The target is precorrin-2 dehydrogenase from Arcobacter, possibly a single domain of it.

Target sequence: MNAFPISLNLKNRKILVVGAGKIATNKIKKLLNFTNDIVVLAPTISCVIKGFYIKTLEKEYEKKDIEGFNIVIACVDDINLQKEIYQHTRDKNILYTCSDVLELCDFTFTSMLKKDDLIISISTNGTSPSFSKELKNYLENIIPNSVGDFLKEMKTLRNTLPKGKSRMELLKKKSKDFIENWK

Starting nanobody, numbered sequentially along the chain: QVQLQESGGGLVQPGGSLRLSCSASGSDVSSAPLGWYRQALGKQRELVANIKNILRIDYIDSVKGRFTISRDNAKNMVYLQMNSLKPEDTAVYFCNAEPRWRAGRYVRENYWGQGTQVTVSS

Here is the predicted structure of the unmutated complex.
Amino acid sequence: MNAFPISLNLKNRKILVVGAGKIATNKIKKLLNFTNDIVVLAPTISCVIKGFYIKTLEKEYEKKDIEGFNIVIACVDDINLQKEIYQHTRDKNILYTCSDVLELCDFTFTSMLKKDDLIISISTNGTSPSFSKELKNYLENIIPNSVGDFLKEMKTLRNTLPKGKSRMELLKKKSKDFIENWK
Amino acid sequence: QVQLQESGGGLVQPGGSLRLSCSASGSDVSSAPLGWYRQALGKQRELVANIKNILRIDYIDSVKGRFTISRDNAKNMVYLQMNSLKPEDTAVYFCNAEPRWRAGRYVRENYWGQGTQVTVSS
């Protein structure tokens, strides 16, 4: 898999999650900060997922269920079903990912740290998920919670000061000074 | 088809409190963003607060810390607790629902209640 890091714009993209277990729950939580356009489809859907205020469909997966979706996320244990859904998504302008068959994935989820507008995505290209998790925890501890307020200040300065070298140098200096206080 | 009915408006002194209620019925309401808007005399309708999902709850800056939106899907209700009311909060308050799914298809619909008057005056 040639995984290139990008920020995917989820505006006007409809997401189908097939499966409602722990893996599905964790991926949905990552998505909820970015979009509401999620439908969860599984024969049984947990009380946790029902409490997210998103659309749920309690049923078995059928080929027609992907119609109208732009993104399909398979979080089922059945590898044959993951391969089947993959085949259904081909030639339909649908981005597909599944849990267990990496070669079928158009994209993958990464370890993610979010503090207000600061978003950090961590990938080891599949080499060490445990390292990615521990690095996320380290960064979460070292980055001050005030980073959100700092970023709001930076946005205000960018919007109110004249574009040019002076603004660029001021913003650069403020950013350097802020980060140097992390350690 | 979604039906919304507000209650709880009235006249209150500055610094007082009111709790607005909205009964929300219809298909797909339990997964719909629900919210409150207000319209003061001579002004455009503006968002006050909404719940898009369990993690995305928004407030207009002028009400943060004073107003709290909540919902109870078991009772099909959405609430707006308004504390420390100010004269500038005087407006008609509207309940809003934005269902995005109907009959298995994505939709972009807005449903509104009739509104309830809130007046903050000494």
């Amino acid at each position: 898999m040639n995984a290139f890091p990008i920020s995917l714009n989820l505006k006007n993209r409809k997401i189908l999650v097939v499966g409602a277990g722990k893996i599905a729950t964790n991926k949905i939580k990552k998505l909820l900060n970015f979009t509401n356009d999620i439908v969860v489809l599984a024969p049984t859907i947990s009380c946790v997922i029902k409490g997210f205020y998103i659309k749920t469909l309690e049923k078995e997966y059928e080929k027609k269920d992907i119609e109208g979706f732009n993104i399909v996320i398979a979080c089922v244990d059945d590898i044959n079903l993951q391969k089947e859904i993959y085949q259904h998504t081909r030639d339909k302008n649908i981005l597909y990912t599944c849990s267990d068959v990496l070669e079928l994935c158009d994209f993958t989820f990464t370890s993610m740290l979010k503090k207000d507008d600061l978003i950090i995505s961590i990938s080891t290209n599949g080499t060490s998920p445990s390292f990615s998790k521990e690095l996320k925890n380290y960064l979460e501890n070292i980055i001050p919670n005030s980073v959100g307020d700092f970023l709001k200040e930076m946005k205000t300065l960018r919007n109110t000061l004249p574009k040019g070298k002076s603004r660029m140098e001021l913003l650069k200096k403020k950013s350097k000074d802020f980060i140097e206080n992390w350690k | 088809q979604v039906q919304l009915q507000e209650s709880g408006g009235g006249l209150v002194q500055p610094g007082g409190s009111l709790r607005l209620s909205c009964s929300a019925s219809g298909s797909d309401v339990s997964s719909a963003p629900l919210g409150w808007y207000r319209q003061a005399l001579g002004k455009q309708r503006e968002l006050v607060a909404n719940i898009k999902n369990i993690l995305r709850i928004d407030y207009i800056d002028s009400v943060k810390g004073r107003f709290t939106i909540s919902r109870d899907n078991a009772k099909n209700m959405v609430y707006l607790q308004m504390n420390s009311l100010k004269p500038e909060d005087t407006a008609v308050y509207f309940c809003n629902a934005e269902p995005r799914w109907r009959a298995g298809r994505y939709v972009r619909e807005n449903y509104w209640g009739q509104g309830t008057q809130v007046t903050v005056s000494s």

All structures and binding outcomes here are a computer model's predictions, not measurements.

The first mutant, Asn53→Asp + Leu55→Ile in the binder's CDR2, scores far below the starting design, which remains the baseline. Asn53 hydrogen-bonds to the target's Asn36 and Leu32 backbone, and both original residues rest against that leucine. The mutant cannot be placed reliably on the target. Aspartate lacks asparagine's hydrogen-bond donor, a plausible cause, though the reshaped side chain at 55 may contribute.

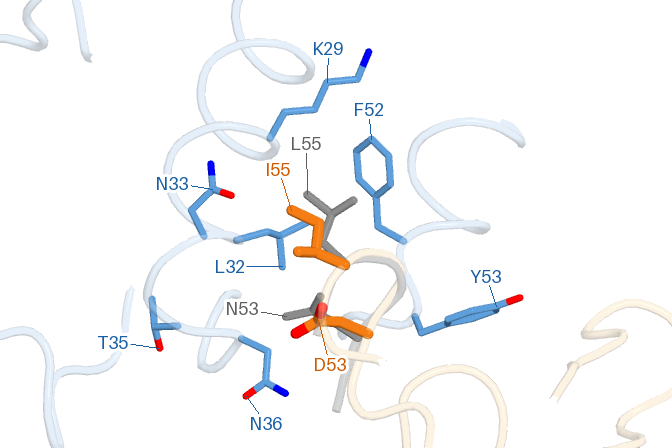
Asn53→Asp + Leu55→Ile near target Leu32, Thr35 and Asn36, with old side chains in gray, new ones in orange and target residues in blue. Only one of the repeated predictions is pictured each time, with dashes for its possible hydrogen bonds; some don't hold up in repeat predictions, and the text doesn't count them.

In CDR1, Asp28→Asn + Ser31→Arg also ranks far lower. In the baseline, Asp28 forms a salt bridge with target Lys55, and Ser31 lies against target Ile54 and Lys55. No dependable pose emerges after the edits. Removing a negative charge and adding a bulky positive one beside a lysine could each be costly.

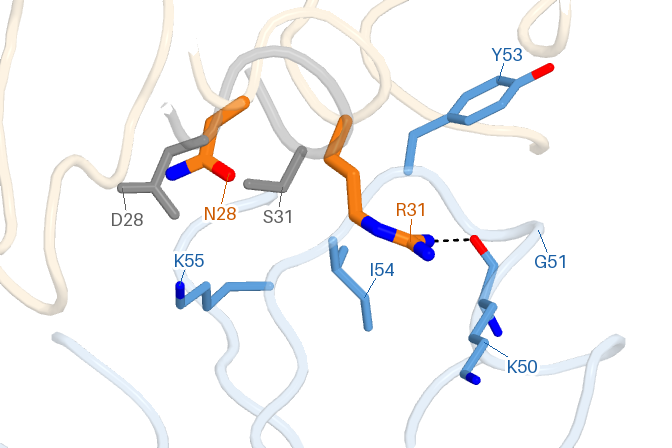
Asp28→Asn + Ser31→Arg beside target Tyr53, Ile54 and Lys55.

Ala103→Gly, in CDR3, makes the nanobody more likely to bind, by the model, and becomes part of the baseline. Alanine had no consistent contact, whereas the glycine backbone hydrogen-bonds to target Lys55. The binder's Trp101 also gains contact with target Asp37. Glycine allows backbone angles that alanine disfavors, which may let the loop settle closer.

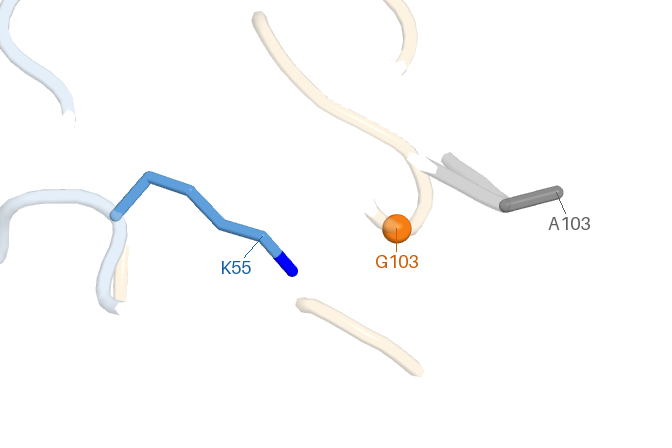
Ala103→Gly and target Lys55, with the old binder overlaid on the new pose.

With Asp28→Ser + Ser31→Ala, the design scores below the new baseline. Ala31 keeps serine's contacts with target Ile54 and Lys55, but Ser28 loses the salt bridge and makes no lasting contact in its place. The missing charge is the likelier explanation, although the paired edits cannot establish that.

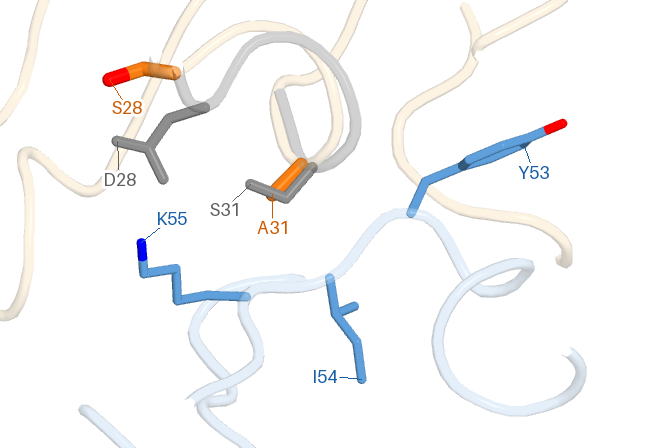
Asp28→Ser + Ser31→Ala with target Tyr53, Ile54 and Lys55.

The CDR2 edit Ile54→Leu ranks about level with the baseline and is not kept. Either residue sits against target Phe52 and Tyr53 and makes a backbone-to-backbone hydrogen bond with Phe52. That bond uses no side-chain atoms, and the aromatic patch seems to accept both of these equally sized hydrophobic residues.

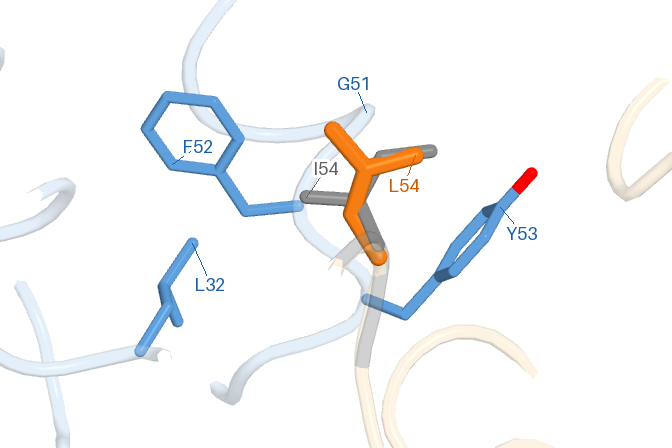
Binder Ile54→Leu next to target Leu32, Phe52 and Tyr53.

Arg56→Phe + Arg100→His, spanning CDR2 and CDR3, scores far below the baseline. Arg56 lay against target Leu32 and Asn33, while phenylalanine reaches only Asn33. His100 offers nothing to replace arginine's salt bridge with target Asp37, as might be expected of a shorter, mostly neutral residue. The whole binder also shifts: its Ser31 leaves target Ile54 and Lys55 to hydrogen-bond with Asp37, and its Asn53 loses a bond to the target's Thr35 backbone. Either edit could drive this rearrangement.

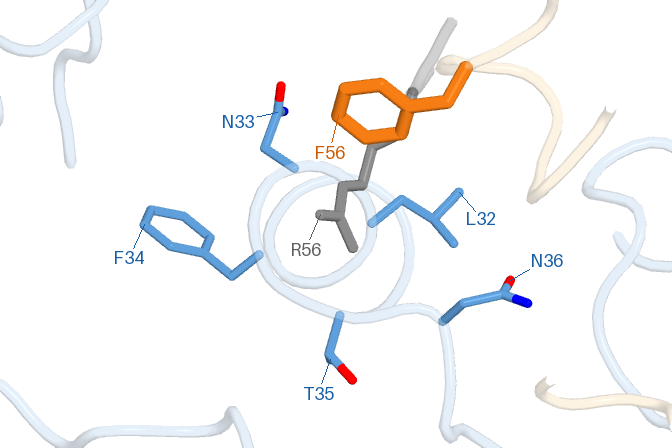
Arg56→Phe alongside the target stretch from Leu32 to Asn36.

On its own, Asp28→Ile leaves the nanobody far less likely to bind, by the model. The carboxylate that paired with target Lys55 is gone, and the complex has no trustworthy geometry. Since the mutant containing Ser28 suffered less, isoleucine's branched, nonpolar shape may add a penalty beyond the lost charge.

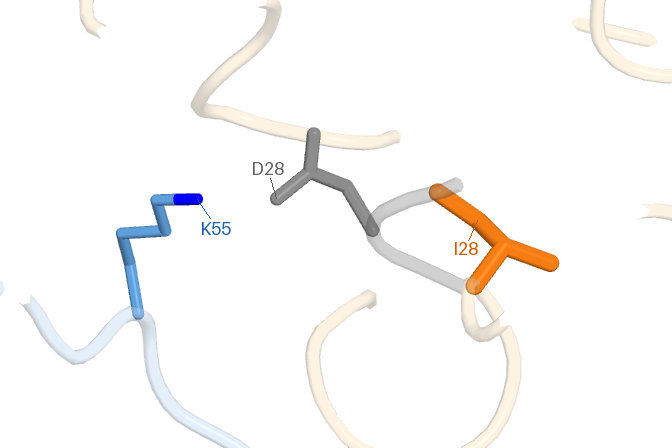
Asp28→Ile shown with target Lys55.

Leu55→Ser + Trp101→His ranks far lower than the baseline. Leu55 in CDR2 covers target Leu32, while Trp101 in CDR3 spreads across target Lys14, Asp37, Val39, Lys55 and Phe69. The model finds no convincing placement for the mutant. Both replacements are smaller and more polar, so they probably give up buried hydrophobic surface at two sites at once.

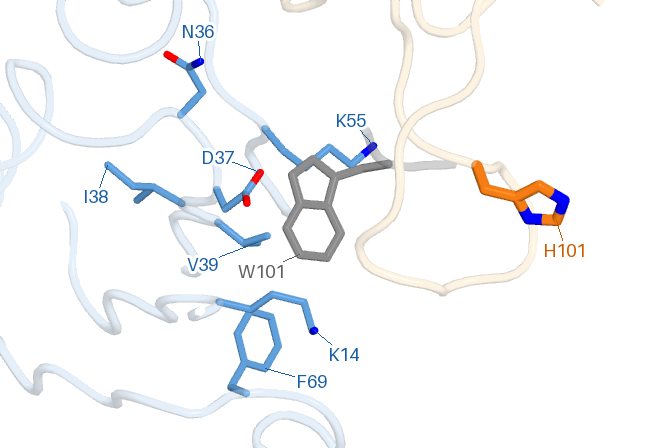
Trp101→His among target Lys14, Asp37, Val39, Lys55 and Phe69, with the mutant overlaid on the earlier design's pose.

For Asp28→Tyr + Arg56→Lys, the score falls far below the baseline's. Tyrosine cannot form the salt bridge to target Lys55, and lysine keeps the positive charge beside target Leu32 and Asn33 but lacks arginine's flat tip. The resulting pose is too uncertain to show new contacts or to apportion the loss.

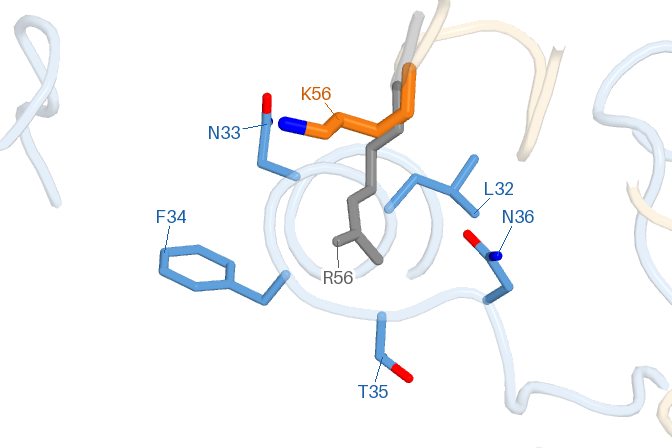
Arg56→Lys facing target Leu32, Asn33, Phe34 and Thr35.

Asp28→Tyr + Ser30→Gly, both in CDR1, ranks lower than the baseline. Tyr28 finds no stable partner to replace target Lys55, and binder position 30 only grazes target Tyr53 as either serine or glycine. The binder's Arg56 picks up target Phe34, but this apparently does not make up for the salt bridge.

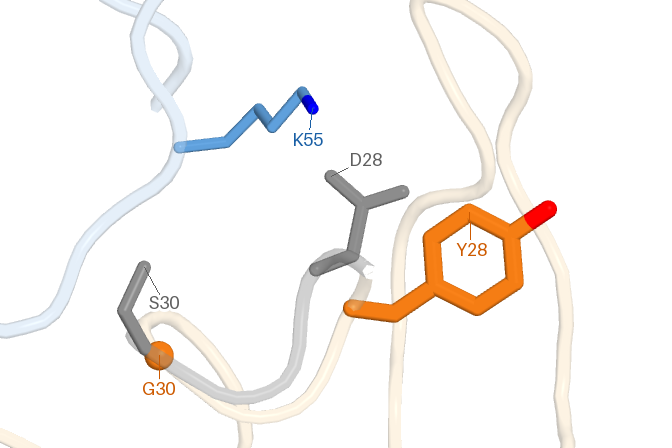
Asp28→Tyr + Ser30→Gly, drawn with target Lys55.

The single CDR3 edit Arg100→Ser scores far below the baseline. Short and uncharged, serine loses the salt bridge to target Asp37, and the neighboring binder residue Trp101 loses its contact with that aspartate too. This suggests that Arg100 both supplies a charge pair and helps seat the loop.

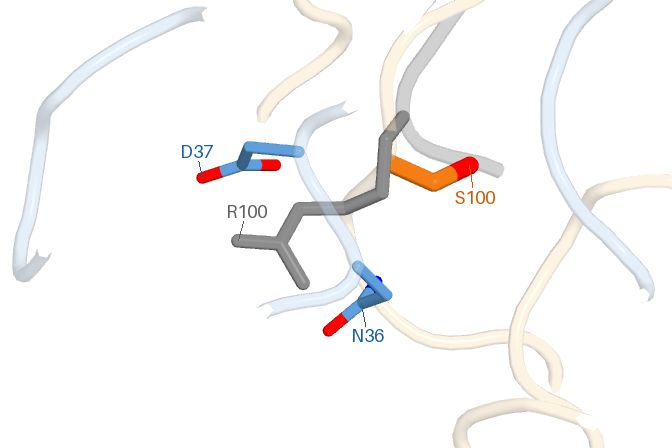
Arg100→Ser near target Asn36 and Asp37.

Ser31→Leu gives a mutant that the model considers far less likely to bind. Serine fits against target Ile54 and Lys55, but with leucine no reliable pose is found. Alanine preserved those contacts earlier, so the difficulty is probably leucine's bulk more than the missing hydroxyl.

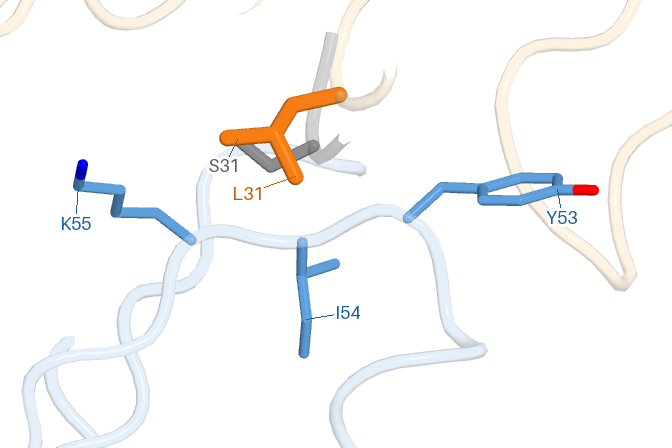
Ser31→Leu beside target Tyr53, Ile54 and Lys55.

Arg102→Tyr, in CDR3, ranks far lower than the baseline. Neither residue holds a contact with the target, so the effect looks indirect. The binder's Ser31 and Trp101 both lose contact with target Lys55, and its Tyr106 leaves target Lys14, although its Asp28 gains some packing against Lys55. Arg102 may support the loop shape that positions other side chains.

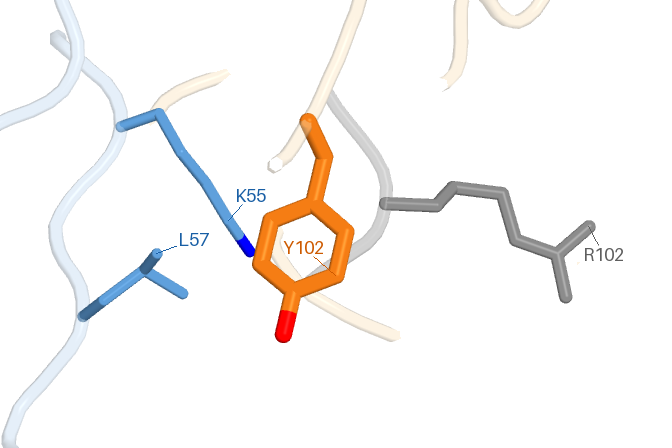
Arg102→Tyr with target Lys55 and Leu57, the old binder superimposed on the new pose.

Ser30→Gly + Arg56→Met scores above the baseline, and both edits are carried forward alongside Gly103. Binder position 30 still only skims target Tyr53. Met56 keeps arginine's contacts with target Leu32 and Asn33 and adds Phe34 and Thr35, while the binder's Leu55 now reaches Asn33 as well. A flexible, uncharged chain may fit this target loop more closely, though neither edit is tested alone.

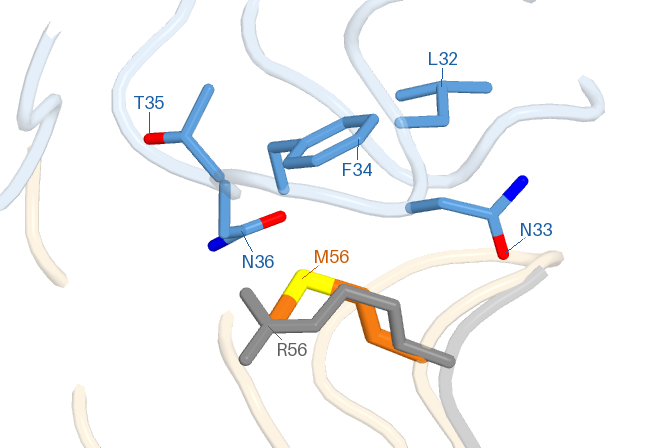
Arg56→Met alongside target Leu32, Asn33, Phe34 and Thr35.

Pro33→Ile + Pro99→Val, in CDR1 and CDR3, ranks higher and becomes the baseline. The contacts do not explain why. Binder position 33 stays at the fringe of target Asn36, position 99 engages the target neither before nor after, and Gly103 even loses its hydrogen bond to target Lys55. Replacing the prolines may relieve backbone constraints, but that is conjecture.

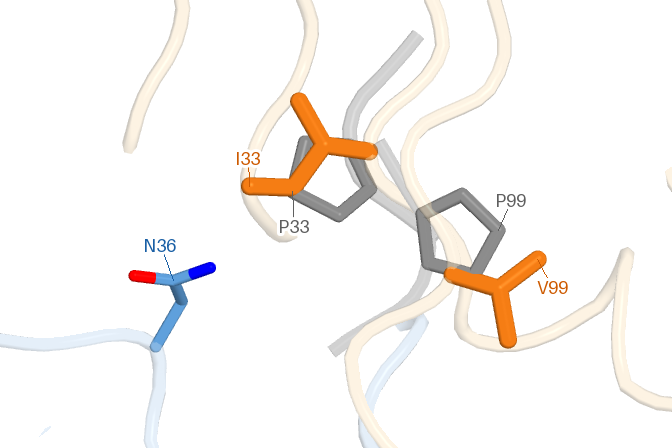
Pro33→Ile + Pro99→Val shown with target Asn36.

With Asn53→Tyr + Ile54→Arg in CDR2, binding is predicted to be far less likely. In the baseline, Asn53 hydrogen-bonds to the backbone of target Leu32 and Thr35, and the binder's Ile54 rests on target Phe52 and Tyr53. The mutant has no well-defined pose. Tyrosine may be too large for asparagine's place, and arginine brings a charge where hydrophobic residues have fitted.

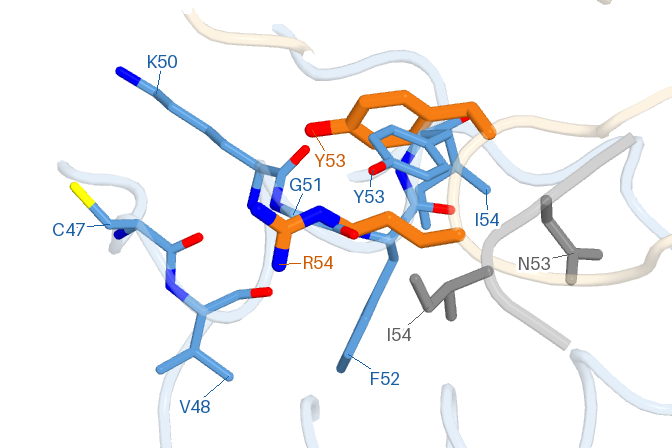
Asn53→Tyr + Ile54→Arg near target Gly51, Phe52 and Tyr53, with the mutant superimposed on the earlier design's pose.

Gly103→Asn scores below the baseline and is set aside. Glycine by now only brushes target Lys55 and Leu57, and asparagine makes no persistent contact. The binder's Trp101 loses target Lys14 and Asp37, while its Tyr106 gains target Phe69 and Asp37, including a hydrogen bond to the aspartate's backbone. Glycine outranks both alanine and asparagine here, perhaps because having no side chain helps Trp101 settle.

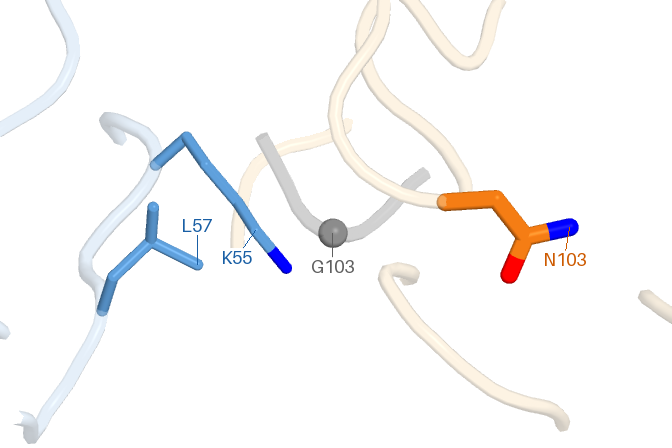
Gly103→Asn near target Lys55 and Leu57.

The best design overall carries Ser30→Gly + Pro33→Ile + Arg56→Met + Pro99→Val + Ala103→Gly. It ranks far higher than the starting nanobody, and its interface is predicted with moderate confidence.

Final sequence: QVQLQESGGGLVQPGGSLRLSCSASGSDVGSAILGWYRQALGKQRELVANIKNILMIDYIDSVKGRFTISRDNAKNMVYLQMNSLKPEDTAVYFCNAEVRWRGGRYVRENYWGQGTQVTVSS

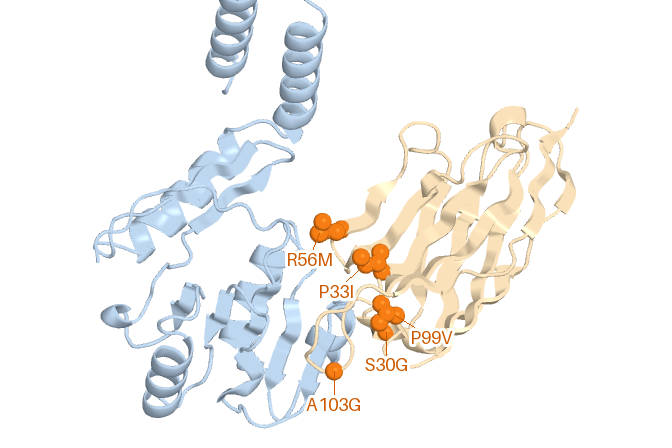
The whole final complex, with the target in pale blue, the binder in pale orange and side chains that differ from the start as orange spheres.

Against this target, the predictions favor a binder that keeps two salt bridges, from its Asp28 to target Lys55 and from its Arg100 to target Asp37. Every mutant that replaces either ranks lower, including a single edit at each position. They also favor a small residue at binder position 31, where space against the target appears tight, and a large aromatic at 101, where tryptophan spans the patch around target Val39 and Phe69, though it is only ever replaced together with Leu55.

In the binder's CDR2, the preferred pattern is asparagine at 53, bonding to the target backbone, followed by hydrophobic side chains: isoleucine or leucine at 54 against target Phe52 and Tyr53, then leucine at 55 and methionine at 56 against target Leu32 and Asn33. The evidence for binder positions 53, 55 and 56 comes from paired edits and is less certain.

Binder residues with little direct contact matter too. The model prefers glycine at 103, arginine over tyrosine at 102, and isoleucine and valine together over the prolines at 33 and 99. What it disfavors is removing either salt bridge, putting bulk at 31, and the tested combinations that replace Asn53 or make the hydrophobic contact residues polar.